The target is a DUF2849 domain-containing protein from Alphaproteobacteria: MKGKVATANRLREGDIVYLTEGGEWSANLQDAWLVSGDDTELMARASKAEELRDVVAAYLIEVERVGDDLCALSQRERIRAAGPTV

The starting design is a 94-residue minibinder: SDEEEAEEVAALSEEEKEENEEILMRFIRKNRNWFVKQMSKYFPKSLLNKIFNVLEKIARKLFPKFSLTKVKTMLVEMTNKATDKLLEILKANQ

In silico complex, binder last:
Amino acid sequence: MKGKVATANRLREGDIVYLTEGGEWSANLQDAWLVSGDDTELMARASKAEELRDVVAAYLIEVERVGDDLCALSQRERIRAAGPTV
Amino acid sequence: SDEEEAEEVAALSEEEKEENEEILMRFIRKNRNWFVKQMSKYFPKSLLNKIFNVLEKIARKLFPKFSLTKVKTMLVEMTNKATDKLLEILKANQ
């Protein structure tokens, strides 16, 4: 299944994060809110988090669910998702 | 707004400017560590650090002209573009 998730960097810590359905940001792509079709709410919530200065550089990326795993479609985004989390 | 952010930057005390620089340097270090670690699978770390030195110089030159948030965003965008360029080079060498 293909869809979109929102990614950004935390304002203070700088780590790469993904917007979860619960509204928190997680360093683990597997926790991301995958939205198929209309992504208006996904983008609105990511933009709100940027407005509130929780994150910087918020944008949507294409992701595919294969089995239980989320995989970013672009290589750059796969590299971002695989970065150091500690 | 851009004008509102510019006024905020202009009004900063010397102590606040030093604190913002420390915050920026920590952010830069985190982004460098990610970039070097991930891209070292394909390119020597010495090259990756040299590339990132250029990005860091740009970010530090933009600060304090722009807000801390804006400089951080620009650094992330530049890092993403550098990553894309390196991946393009890998593809061309197939």

The site joins two patches of the target: a strand-and-loop surface formed by N9 to I16 and V56 to Y59, and a helical stretch carrying Q75, R76, I79 and R80. The binder lays helices 2 and 4 across both. All structures and binding effects here come from computation, not measurement. Each variant is made from the reference, the best design so far, which is initially the starting one.

Judged against the reference, the K72→W/D84→Y variant's predicted hold is far looser. Binder K72 hydrogen-bonds to the backbone of target L11, and binder D84 forms a salt bridge with target R76. The aromatic replacements probably disrupt both links from helix 4, but the variant has no reliable pose, and the two effects cannot be separated.

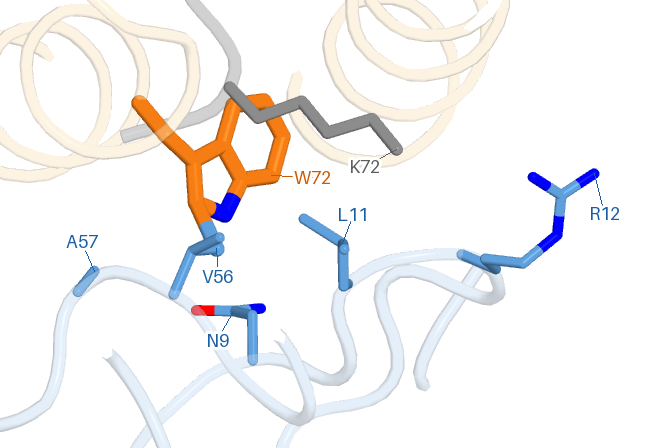
K72→W, with the old side chain in gray, the new one in orange, and target N9, L11, R12, V56 and A57 in blue. The close-ups each come from a single predicted structure, whose polar contacts are dashed; the text counts only contacts that most of the models share.

On this prediction, M39→I/V76→A would make binding much weaker. Binder M39 rests on target I79, and binder V76 fits against target N9 and A57. Branching one side chain and shortening the other could spoil either fit, though no dependable complex emerges to show which.

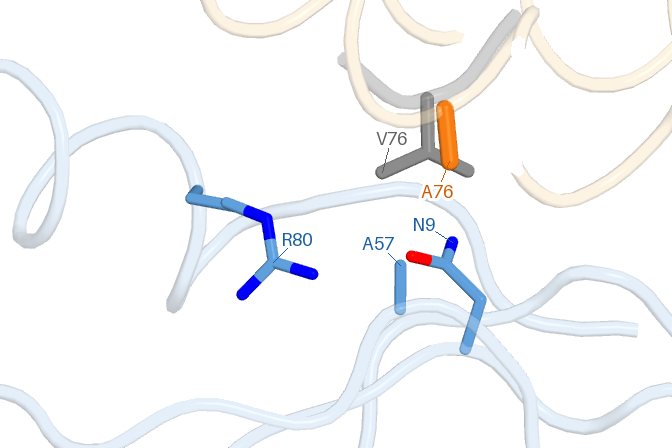
V76→A beside target N9, A57 and R80.

Per the model, F27→R probably lowers affinity. The helix 2 phenylalanine covers target G14 and V56. Arginine keeps G14 and adds a hydrogen bond to the target's E13 backbone and a salt bridge to D15, but the binder shifts, and its W34 leaves target I16 and R80. The new polar links apparently do not repay the lost packing.

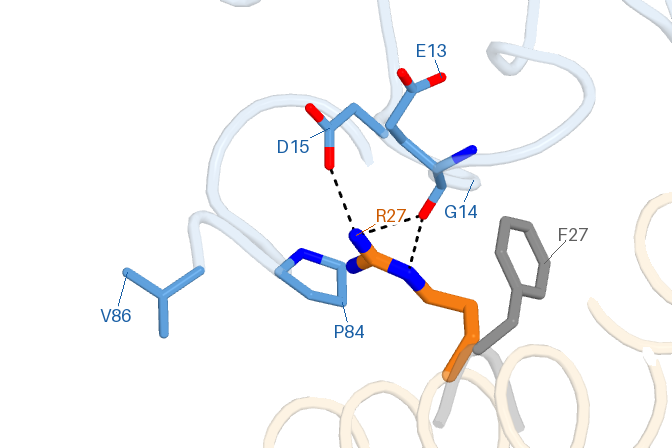
F27→R near target E13, G14 and D15, with the old binder laid onto the new pose.

With N80→E, the modelled grip is far looser than the reference's. Binder N80, on helix 4, hydrogen-bonds to target Y59 and lies against target R76. Glutamate adds length and charge, and despite the target arginines nearby, the binder finds no convincing placement.

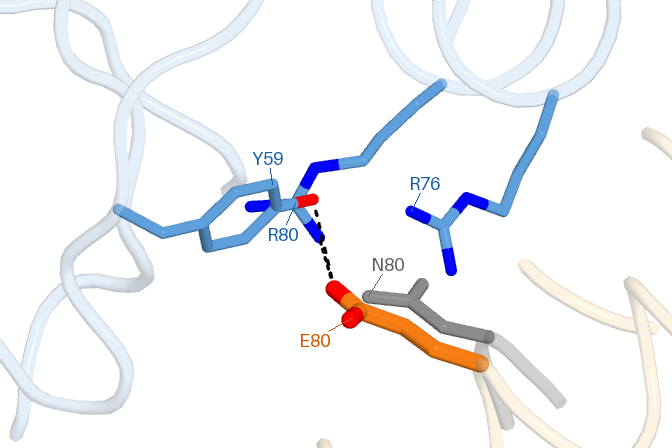
N80→E among target Y59, R76 and R80.

T69→M/N80→Y is predicted to weaken binding greatly. Binder T69 only grazes target L11, R53 and V56, whereas the tyrosine puts a large ring where N80 bonds to target Y59. Crowding there is plausible, but with two changes and an uncertain pose, the cause stays open.

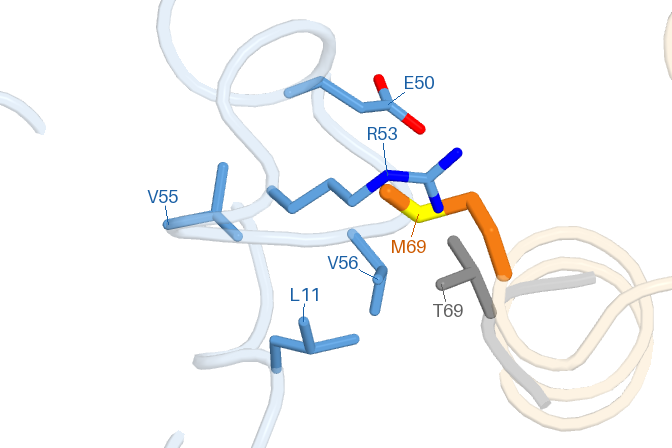
T69→M near target L11, R53 and V56.

K37→R/L87→Q probably lowers the computed affinity. Either residue at binder position 37 touches target P84. Binder L87 lies across target Q75, R76 and I79, and glutamine loses R76, which suggests, without isolating it, that this spot prefers a nonpolar side chain.

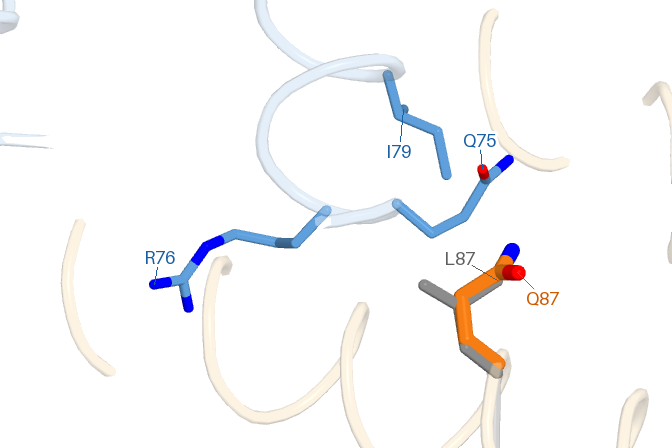
L87→Q against target Q75, R76 and I79.

Compared with the reference, N80→Q is expected to hold far more loosely. Glutamine keeps the hydrogen bond to target Y59 and the contact with R76, and adds a bond to target R80. Elsewhere, binder K37 leaves target P84 while other contacts form. These contacts do not explain so large a loss.

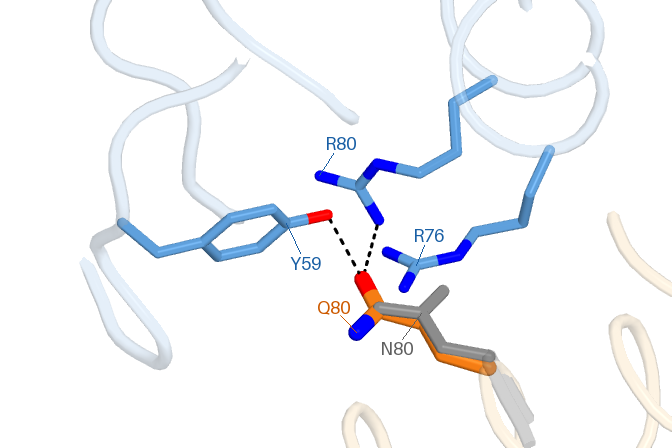
N80→Q with target Y59, R76 and R80.

On this prediction, N80→M would leave binding much weaker. Methionine lies against target Y59, R76 and R80 but gives up the hydrogen bond. Nonpolar bulk seems a poor substitute for a short amide in these polar surroundings.

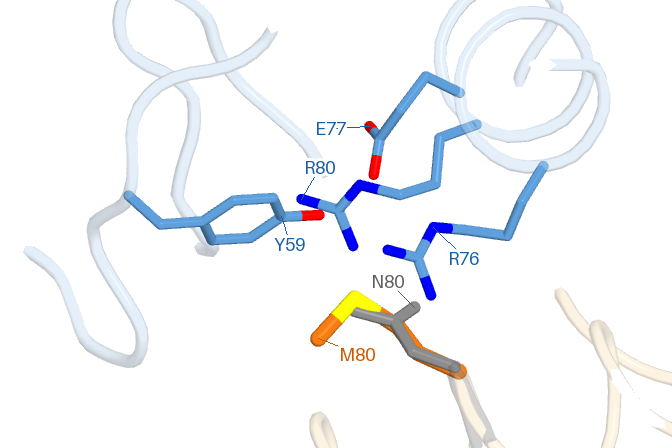
N80→M amid target Y59, R76, E77 and R80.

Per the model, Y42→E probably leaves affinity about the same. The helix 2 tyrosine only brushes target Q75 and I79, and glutamate makes no lasting contact, as befits a peripheral position. The reference keeps Y42.

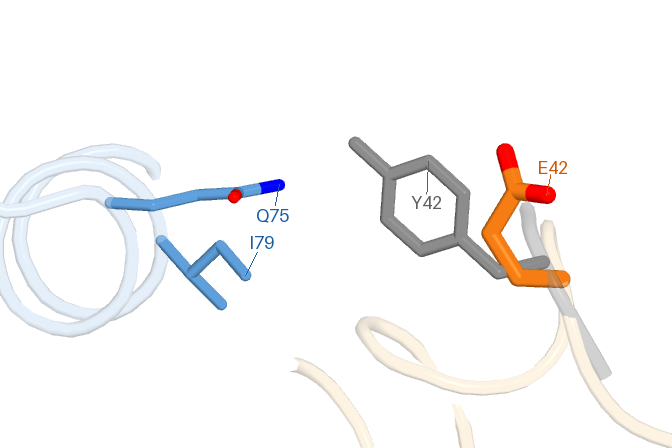
Y42→E near target Q75 and I79.

The N80→D variant's predicted hold is far looser than the reference's. Aspartate matches asparagine in size, yet no trustworthy pose results. It swaps the neutral amide facing target Y59 for a charged group that cannot donate a hydrogen bond, so size alone appears insufficient.

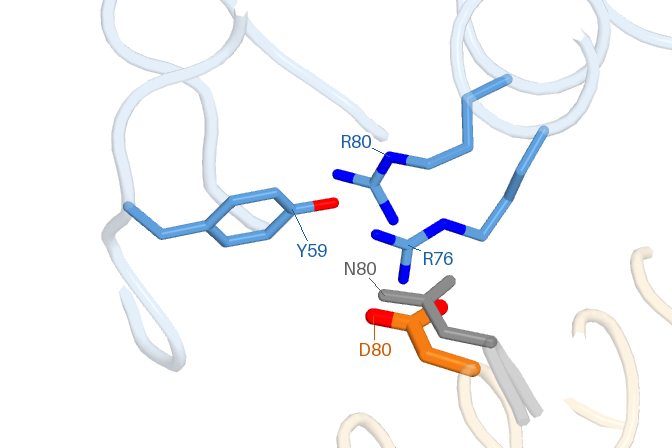
N80→D beside target Y59, R76 and R80.

T79→I is predicted to make binding stronger, and this variant becomes the reference. Neither side chain at this helix 4 position steadily touches the target. However, binder N31 on helix 2 gains hydrogen bonds to target N9 and the G14 backbone. The effect may be indirect, with isoleucine adjusting how the binder's helices sit together.

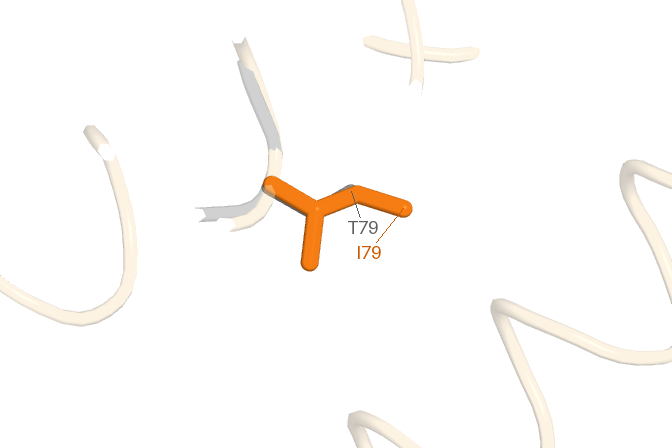
T79→I on the binder, with no target residue close enough to be drawn.

Y42→L/V76→E probably lowers the modelled affinity sharply. Binder Y42 is marginal to the site, while glutamate at 76 puts a charge where valine meets target N9 and A57. Burying that charge is the likelier problem, although the pair gives no reliable structure to confirm it.

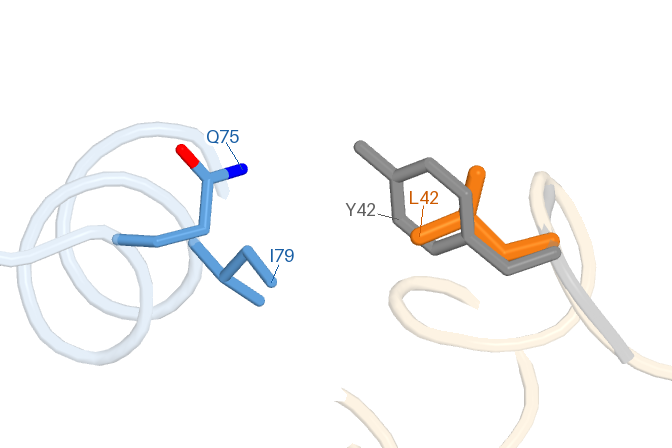
Y42→L near target Q75 and I79, with the variant laid onto the earlier design's pose.

Against the reference, F27→I/L87→V has a far looser computed hold. Binder F27 covers target G14 and V56, and binder L87 covers target Q75, R76 and I79. The smaller, β-branched replacements have less reach and suit helices less well, so both patches may suffer; the variant's placement is unresolved.

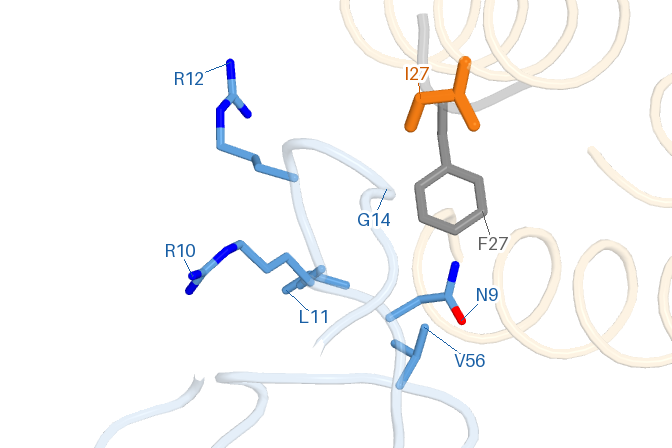
F27→I near target N9, L11, G14 and V56.

On this prediction, D84→F would make binding much weaker. The salt bridge to target R76 disappears, and the phenylalanine instead meets target G14, I16 and V86, implying a repositioned binder. Binder N31 loses its bond to target G14, and binder Q38 leaves target I79 and G83. The charge pair probably helps keep the interface in register.

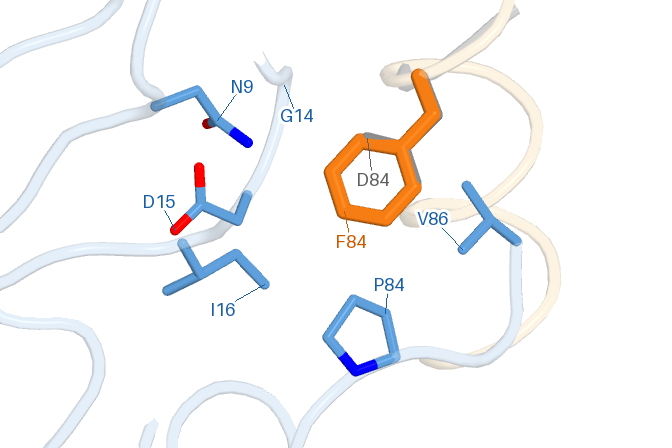
D84→F near target G14, I16 and V86, with the old binder laid onto the new pose.

Per the model, K30→V/K91→R probably boosts affinity, and both changes enter the reference. On helix 2, K30 leans on target D15, whereas valine sits against G14, where the absence of a side chain may welcome a compact nonpolar group. On helix 4, R91 just reaches target Q75, where lysine has no stable contact. Neither change can be credited alone.

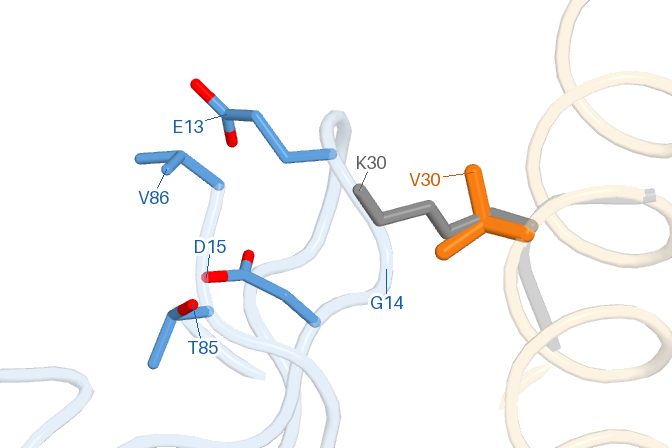
K30→V beside target E13, G14 and D15.

Judged against this reference, the V76→S variant's predicted hold is looser. Valine fits against target N9 and A57, while serine only skims them and V56. A salt bridge appears between binder E8 and target R53, but seemingly cannot make up for the missing nonpolar packing.

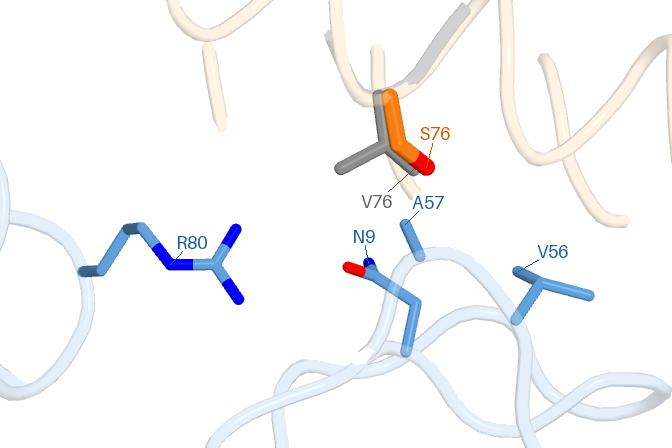
V76→S facing target N9, V56 and A57.

K72→A is expected to strengthen binding, and it is carried forward. Alanine gives up lysine's contact and backbone hydrogen bond with target L11 but stays against V56. Binder I23 now meets target L11 and R12, and binder L68 also reaches L11. Removing the long side chain may let these neighbors close around the target loop.

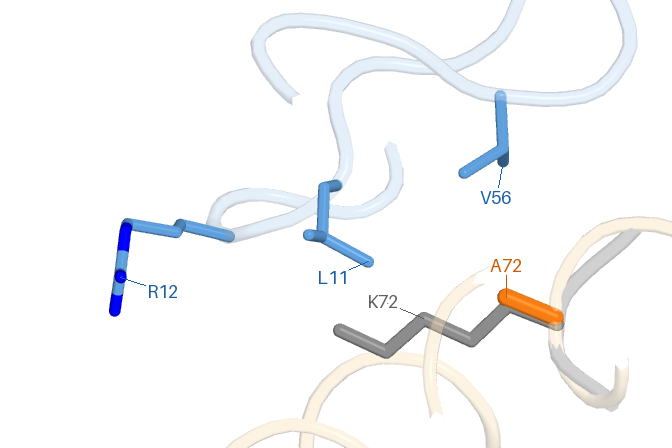
K72→A near target L11, R12 and V56.

In the model, A72→R/N80→S probably lowers affinity by a wide margin. Arginine restores the bond to the target's L11 backbone, but binder I23, F27 and L68 all lose contact with that leucine. Serine bonds to target R76 instead of Y59. Either change could account for the loss.

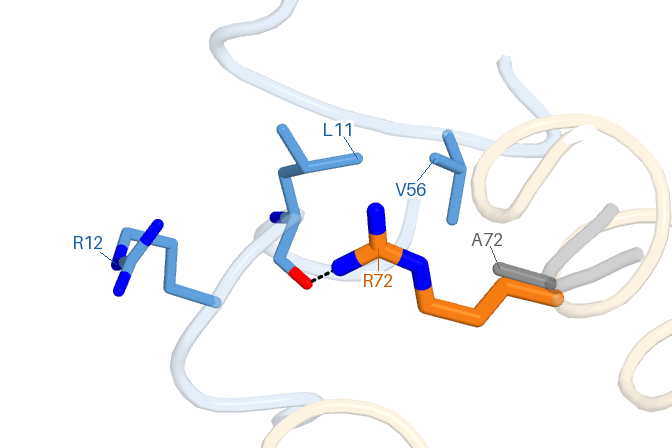
A72→R near target L11, R12 and V56.

The best design overall carries K30→V/K72→A/T79→I/K91→R and is predicted, with a well-defined interface, to bind far better than the start: SDEEEAEEVAALSEEEKEENEEILMRFIRVNRNWFVKQMSKYFPKSLLNKIFNVLEKIARKLFPKFSLTKVATMLVEMINKATDKLLEILRANQ

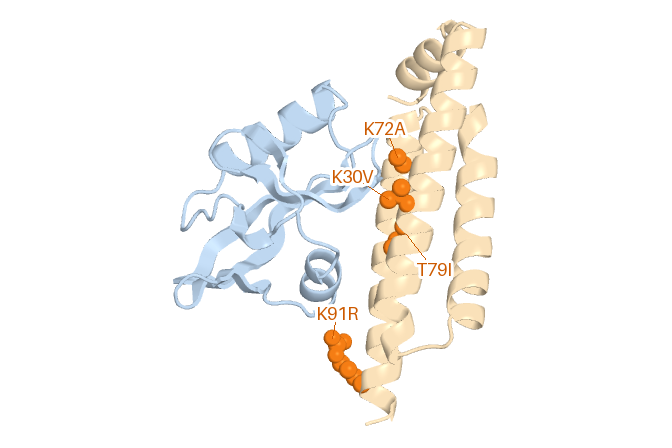
The whole final complex, with the target pale blue, the binder pale orange, and side chains that differ from the start as orange spheres.

For this target, the predictions favor two precise polar anchors on binder helix 4, surrounded by nonpolar packing. One is asparagine at 80, bonded to target Y59, where even glutamine and aspartate fare much worse. The other is aspartate at 84, paired with target R76. Around them, the binder does best with an aromatic F27 over target G14 and V56, a compact nonpolar V76 against target N9 and A57, and probably leucine at 87 on the target helix. Binder W34, Q38 and M39 cover target I79, though none is tested alone.

Near target L11, the predictions prefer a small alanine at binder position 72, with I23, F27 and L68 supplying the packing. They also favor isoleucine at binder position 79, away from direct contact, and V30 together with R91. The things to avoid are replacing either anchor, putting polar or charged side chains at 27 or 76, and trading close packing for extra hydrogen bonds or salt bridges.